# Tuning a minibinder against a bacterial isochorismatase hydrolase

A phenylalanine on a loop of this bacterial isochorismatase hydrolase offers its ring to the binder, with a second hydrophobic patch and several lysines completing the site. The binder, 64 residues long, meets this surface with its first strand, its first helix and the loop between them.

Target sequence: MVIDMQNDYLWEKRKSKFAYDTEQLVASVNRLIHEYSDSGNDVIYIRHIIQDLPTNRLLFGFSIAGTEGAELYSGVDIVSELCFDKLFGDAFTNKQLLALFRKNSYDELHICGIDEYGCVTSTACGAVKRHIPVRIIRSGTATVFTEKKAAKYRKKLETAGVEYI

Starting binder: GKEILFVFHFPAELSPDAVDDFADFVRDNVDDFVRENPNATAEVTVYRDPDTGEAYIFVRLSFQ

This is the structural model for those sequences.
């Protein structure tokens, strides 16, 4: 599962607060995409999508529905049509994604993408609550959050018993 | 001054954890907005209706 690898977080004109090392992160995620796909696994893409309202444009100004900024970053390799949109941090709040996991016999979920201490953590914890075996791929995630936020979400991972690989 | 009120409304079926994580997301973005707009102040309130189980996040932006 590739989380929130979208233009507004990764492209050159992104807001300064999204201070990811785009080249390094995208190279790592693309390697994982091909490794997993070549091994016969499904690769699932997740987008953070915020409804296009004047208030949301004012407050957030990123990942707005229908904008180029909300599209998957052009440097990310697309190997499947499995793409699901979410508003909340936990991707399993998307009912179609949850239905896919109920229908398919996936052995476990491996997560990469951004932010490690945002949507990645929320989705991993959401998977645990739904009894979906889950691990986070350390080399395929990154954070730009403050230590205060990182520490809070790291504790959520520890409490849920989420393992890294 | 001007005021803008944002209301995010959630059904009772949405887990408390999902609401709390979204509230954190909202607070982070409100903090960023206030930092970038020094004439603005903000108030974020999370309310859960004890009768319906529905949740609300209220954001009040006030501009001088």
């Amino acid at each position: 599962m590739v989380i929130d690898m979208q233009n507004d977080y990764l492209w050159e004109k992104r807001k300064s607060k999204f201070a990811y090392d785009t080249e390094q992160l995208v190279a790592s995620v693309n390697r994982l995409i091909h490794e997993y796909s070549d091994s016969g696994n499904d690769v699932i893409y997740i987008r953070h999508i915020i409804q296009d309202l004047p208030t949301n444009r004012l407050l957030f100004g990123f990942s707005i529905a229908g904008t180029e900024g909300a599209e998957l970053y052009s440097g990310v390799d697309i190997v499947s049509e499995l793409c699901f949109d979410k508003l909340f941090g936990d991707a399993f709040t998307n009912k179609q994604l949850l239905a896919l996991f109920r229908k398919n016999s996936y052995d476990e979920l491996h997560i990469c993408g951004i932010d490690e201490y945002g949507c990645v953590t929320s989705t991993a914890c959401g998977a645990v609550k739904r009894h979906i075996p889950v691990r986070i791929i350390r080399s395929g995630t990154a954070t730009v959050f403050t230590e205060k936020k990182a520490a809070k979400y790291r504790k959520k991972l520890e409490t849920a018993g989420v393992e890294y690989i | 001054g001007k005021e803008i009120l944002f209301v995010f409304h959630f059904p009772a079926e949405l887990s408390p954890d999902a609401v709390d994580d979204f509230a954190d997301f909202v607070r982070d973005n409100v903090d960023d907005f206030v930092r970038e707009n020094p004439n603005a102040t903000a108030e974020v309130t999370v309310y859960r209706d004890p009768d319906t189980g529905e949740a609300y996040i209220f954001v009040r932006l006030s501009f001088q």

All structures and binding effects here are computed predictions, not laboratory measurements. Mutations are always in the binder, and each variant is built on and compared with the running best.

## Round 1: F25L

Binder Phe25, on the helix, nestles among target His48, Ile50, Phe60 and Phe62. The F25L variant is predicted to bind worse and is dropped. Leucine reaches only Phe60, which suggests that being hydrophobic is not enough to fill this aromatic pocket.

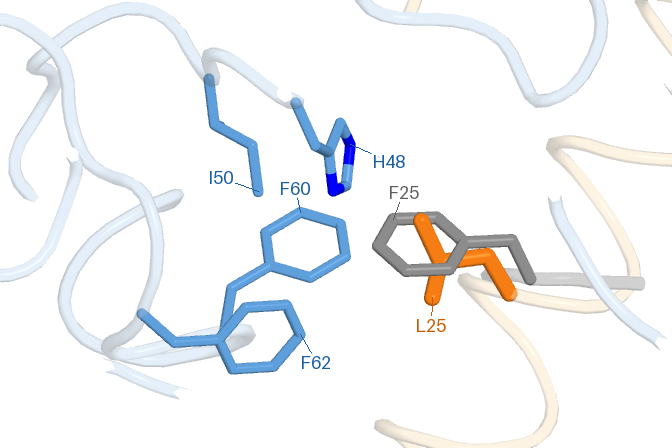
F25L beside target His48, Ile50, Phe60 and Phe62, with the old side chain gray, the new one orange and target residues blue. Only one of the repeated predictions is pictured each time, with dashes for its possible hydrogen bonds; the description keeps to bonds found in a majority of the models.

## Round 2: D21Q

Helix residue Asp21 hydrogen-bonds to target Ser122 and forms a salt bridge with Lys156. D21Q is expected to leave the complex essentially unchanged, so Asp21 stays. Glutamine bonds instead to the backbone of target Gly89, apparently an even trade.

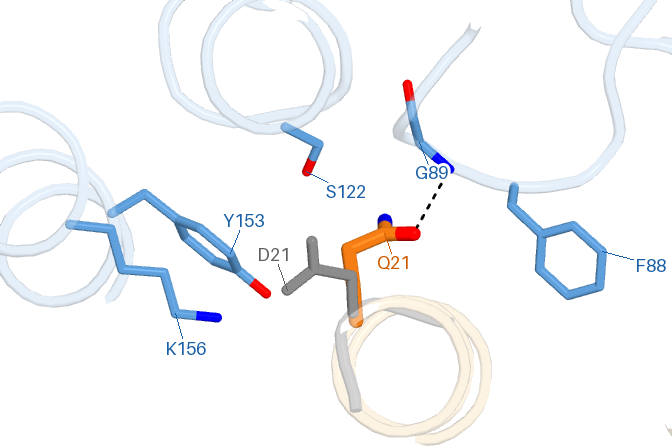
D21Q with target Phe88, Gly89, Ser122, Tyr153 and Lys156.

## Round 3: F25I+D32F

Phe25 occupies its pocket, while Asp32, farther along the helix, pairs with target Lys17. The prediction is that F25I+D32F weakens binding greatly, and neither is kept. Isoleucine only grazes target Phe60 and Gly89, and Phe32 leans on Lys17 without complementing its charge. Both losses may contribute.

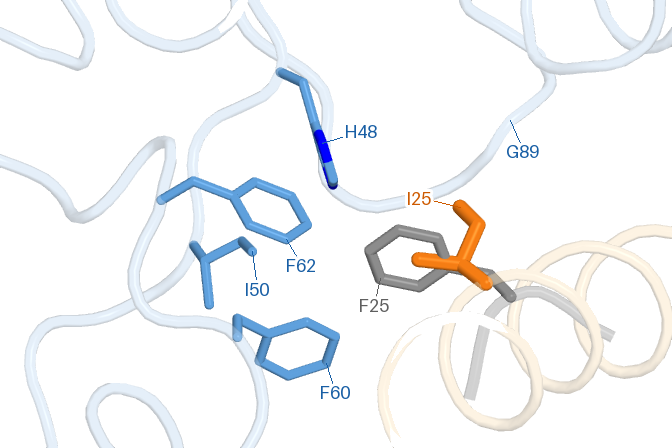
F25I with target His48, Ile50, Phe60, Phe62 and Gly89.

## Round 4: F6T+L14V

Strand residue Phe6 lies against target Thr55 and Leu59, and loop residue Leu14 against target Phe88. F6T+L14V gives roughly the same predicted affinity, so the running best stands. Thr6 gives up Leu59 but hydrogen-bonds to Thr55, and Val14 still reaches Phe88. Neither position seems to need its full bulk.

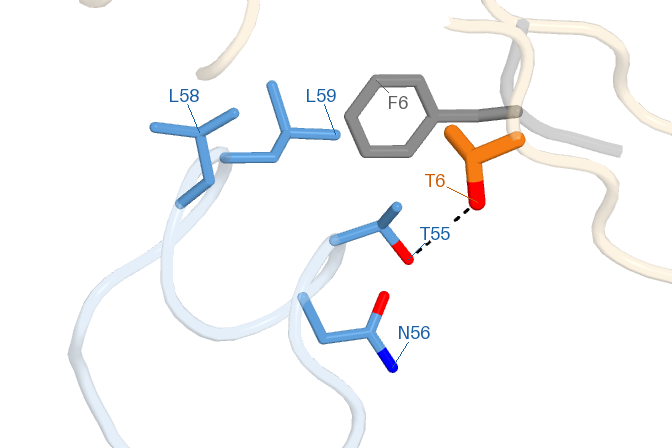
F6T with target Thr55, Asn56, Leu58 and Leu59.

## Round 5: L14Y+D28E

Leu14 touches target Phe88, and helix residue Asp28 pairs with target Lys149. Where L14Y+D28E is made, modelled affinity is about preserved, and the pair is not adopted. Tyrosine adds contact with target Thr93 and glutamate keeps the salt bridge, while binder Asp24 loses its hydrogen bond to target Tyr153. These changes may cancel.

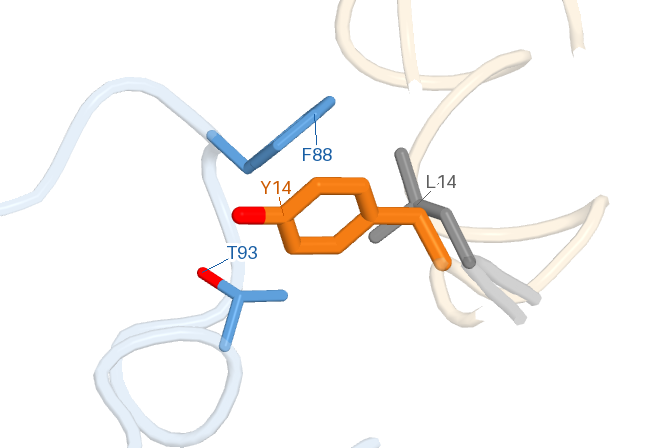
L14Y with target Phe88 and Thr93.

## Round 6: F6T+F25D

Phe6 covers target Thr55 and Leu59, and Phe25 fills the neighbouring pocket. The F6T+F25D variant is predicted to bind far worse and is discarded. Thr6 now hardly reaches Thr55, and Asp25 abandons the pocket for target Lys149. Since F6T was tolerated in round 4, the vacated pocket is the likelier cause, though neither mutation is tested alone.

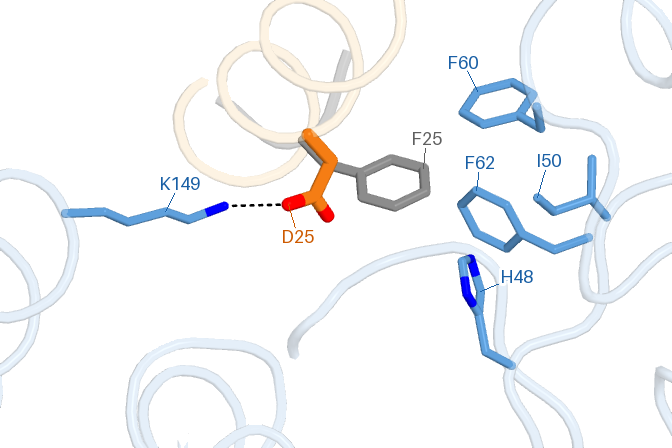
F25D with target His48, Ile50, Phe60, Phe62 and Lys149.

## Round 7: S15D+F33D

Loop residue Ser15 has no consistent partner, while helix residue Phe33 rests on target Leu58. S15D+F33D is expected to weaken the complex and is set aside. Asp15 pairs with target Lys129 but sits near the like-charged Asp90. Asp33 loses Leu58, and neighbouring helix contacts loosen, perhaps because a carboxylate suits this greasy patch poorly.

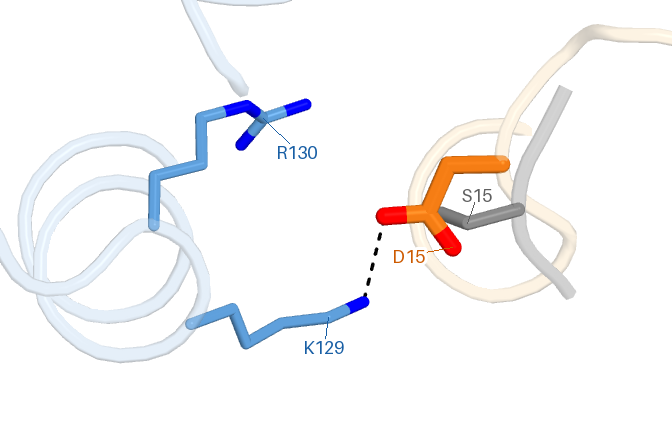
S15D with target Lys129 and Arg130.

## Round 8: L14R+F25E

Leu14 sits against target Phe88, and Phe25 in the aromatic pocket. The computed outcome is that L14R+F25E weakens binding, so neither carries forward. Arginine retains Phe88 and bonds to the backbone of target Thr93, whereas glutamate keeps only Phe60 of the pocket. Exchanging a ring for a charge there probably outweighs the added bond.

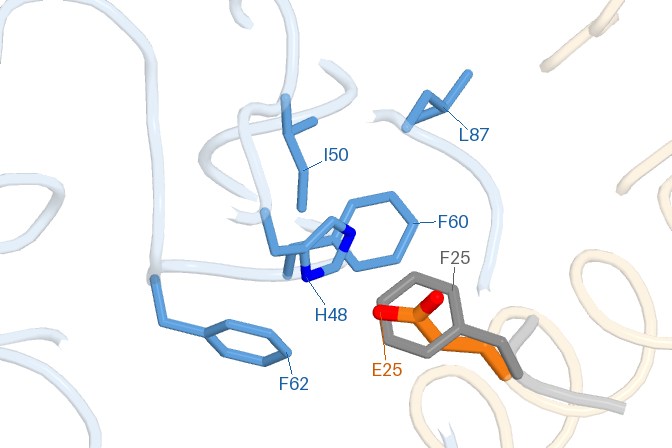
F25E with target His48, Ile50, Phe60, Phe62 and Leu87.

## Round 9: F22V+F25Y

Phe22, a helical turn from the pocket-filling Phe25, contacts target Leu87 and Phe88. F22V+F25Y brings a predicted affinity loss, leaving the start as the running best. Valine loses Leu87, and tyrosine exchanges target Ile50 and Phe60 for Phe88. Hydrogen bonds to target Ser122 and Tyr153 also disappear. The hydroxyl may displace the ring, but the smaller residue at 22 could equally be responsible.

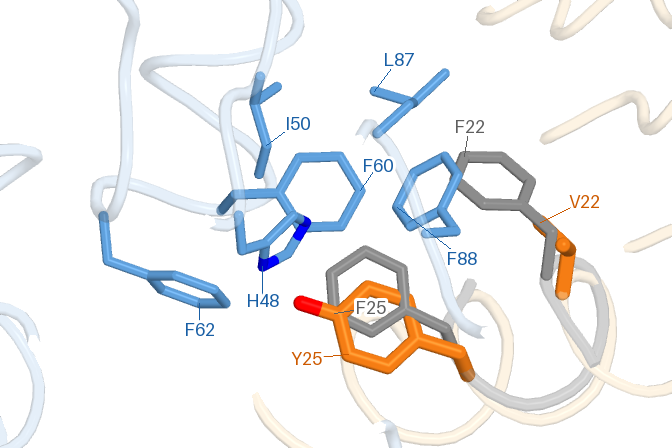
F22V+F25Y with target His48, Ile50, Phe60, Phe62, Leu87 and Phe88.

## Round 10: F10L

Strand residue Phe10 meets target Phe88. With F10L, predicted affinity climbs, and this becomes the running best. Leucine keeps Phe88, while binder Asp20 gains salt bridges to target Lys152 and Lys156, and binder Asp21 a hydrogen bond to target Tyr153. The smaller side chain may let the helix settle more closely.

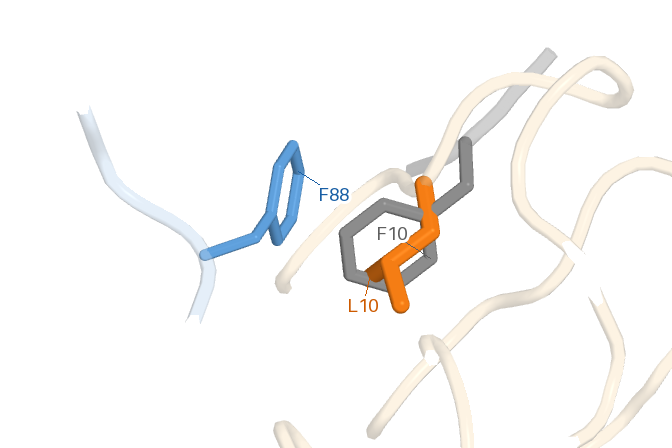
F10L with target Phe88.

## Round 11: D21L

Asp21 now bonds to target Ser122 and Tyr153 and pairs with Lys156. The D21L variant binds worse in the prediction and is dropped. Leucine lies against Tyr153 and Lys156, but the polar bonds vanish, as do binder Asp20's salt bridges. This spot seems to want a hydrogen-bonding group.

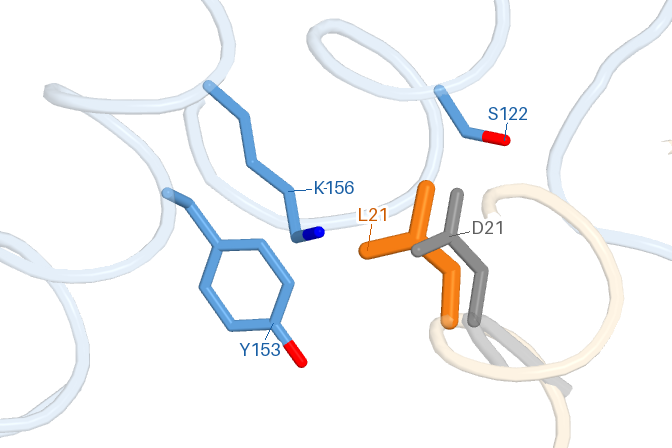
D21L with target Ser122, Tyr153 and Lys156.

## Round 12: A18T+D21Y

Helix residue Ala18 makes no lasting contact, and Asp21 engages target Ser122, Tyr153 and Lys156. A18T+D21Y is expected to strengthen the complex, and both join the running best. Thr18 touches target Phe88. Tyr21 fits among target Phe88, Gly89, Gly118, Ser122 and Tyr153 and hydrogen-bonds to the Cys119 backbone, while binder Asp17 picks up Lys156. Broad packing with a polar anchor is a plausible explanation, although the credit belongs to the pair.

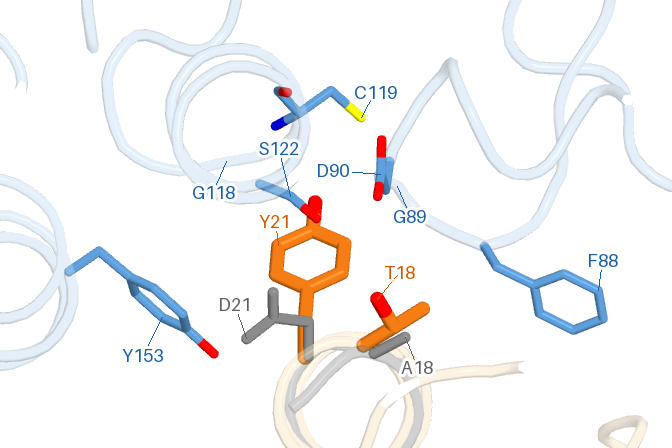
A18T+D21Y with target Phe88, Gly89, Asp90, Gly118, Cys119, Ser122 and Tyr153.

## Round 13: F6I+V30A

Phe6 and helix residue Val30 share target Leu59, with Phe6 also touching Thr55. The prediction is that F6I+V30A strengthens binding, so both are carried forward. Isoleucine keeps the same partners, and alanine only brushes Leu59. The contacts do not explain the gain.

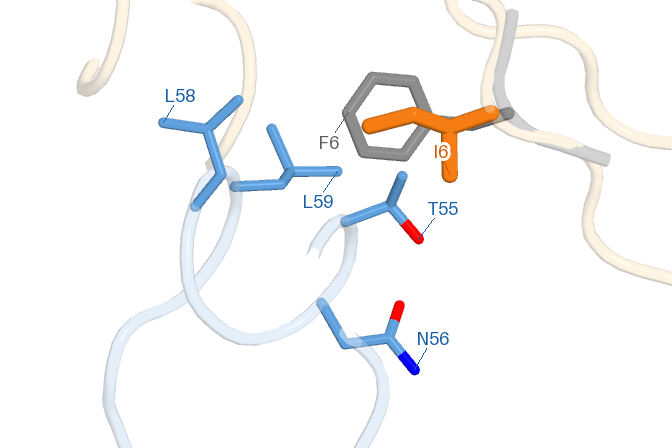
F6I with target Thr55, Asn56, Leu58 and Leu59.

## Round 14: E13R+Y21H

Loop residue Glu13 pairs with target Lys95, and Tyr21 is anchored to the backbone of target Cys119. E13R+Y21H comes out about level in predicted affinity and is not adopted. Arginine bonds to the backbone of target Thr93 but brings like charge near Lys95. Histidine bonds to the backbone of target Gly118 and still touches Ser122 and Tyr153, so another polar ring appears workable.

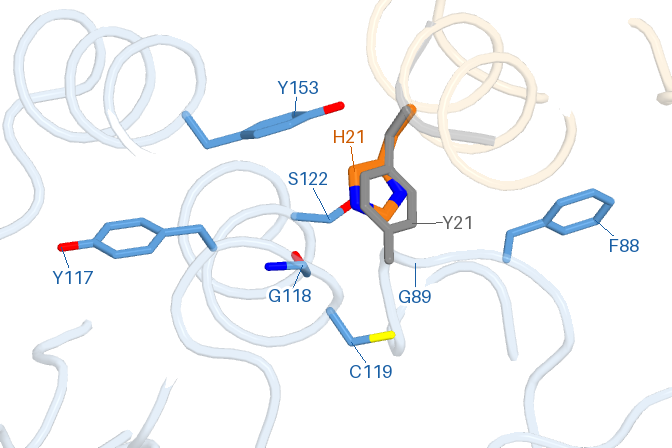
Y21H with target Phe88, Gly89, Tyr117, Gly118, Cys119, Ser122 and Tyr153.

## Round 15: S15D

Ser15 now lies just within reach of target Lys129. Where S15D is made alone, computed affinity holds about steady, and serine stays. Aspartate forms a salt bridge with Lys129, probably offset by repulsion from target Asp90. This points toward F33D as the trouble in round 7, although the background differs.

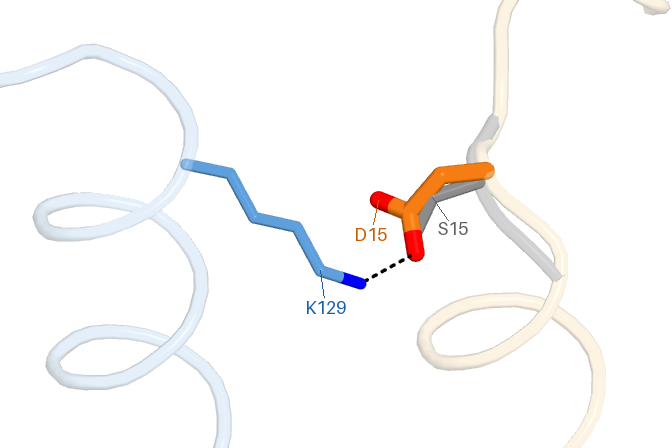
S15D with target Lys129.

## Round 16: F25V+N29S

Phe25 contacts target His48, Phe60 and Phe62, while helix residue Asn29 touches the same phenylalanines and hydrogen-bonds to target Lys17. The F25V+N29S variant is predicted to bind worse and is not kept. Valine scarcely reaches Phe60, and serine rests on target Leu59 and Phe60 without the Lys17 bond. An underfilled pocket again seems a likely contributor.

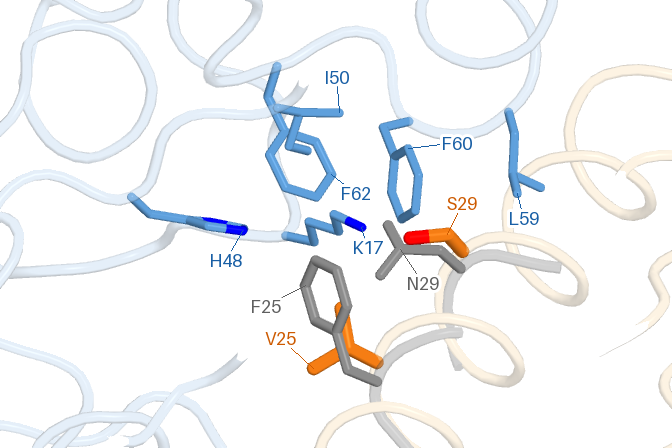
F25V+N29S with target Lys17, His48, Ile50, Leu59, Phe60 and Phe62.

## The final design and what the target wants

The best design overall is that of round 13, carrying F6I+F10L+A18T+D21Y+V30A. It is predicted to bind far better than the start, and its interface is modelled with confidence.

Final binder: GKEILIVFHLPAELSPDTVDYFADFVRDNADDFVRENPNATAEVTVYRDPDTGEAYIFVRLSFQ

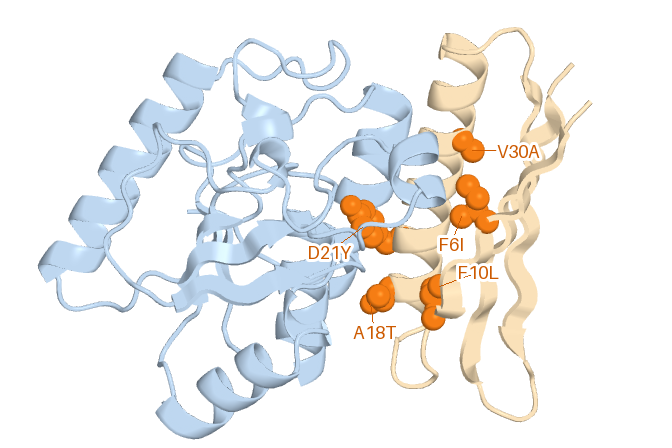
The final complex, with the target pale blue, the binder pale orange and side chains that differ from the start as orange spheres.

The predictions favor a helix anchored by rings at binder positions 25 and 21. Position 25 wants phenylalanine against target His48, Phe60 and Phe62: every variant replacing it fares worse, though only leucine is tested alone. Position 21 suits a polar ring that can bond to the target backbone near Gly118 and Cys119.

Around target Phe88, they favor a mostly hydrophobic collar of binder Leu10, Pro11, Leu14, Thr18 and Phe22, with leucine preferred to phenylalanine at 10 and some latitude at 14. Binder Ile6, Phe8 and Phe33 cover the target's patch from Thr55 to Phe60, with Ile6 and Ala30 favored as a pair. Binder aspartates 17, 20, 24, 28 and 32 complement the surrounding lysines.

The predictions argue against shrinking or charging position 25, placing a purely nonpolar side chain at 21 and, probably, putting an acid at 33. They also offer little reward for a new salt bridge that sits beside a like charge.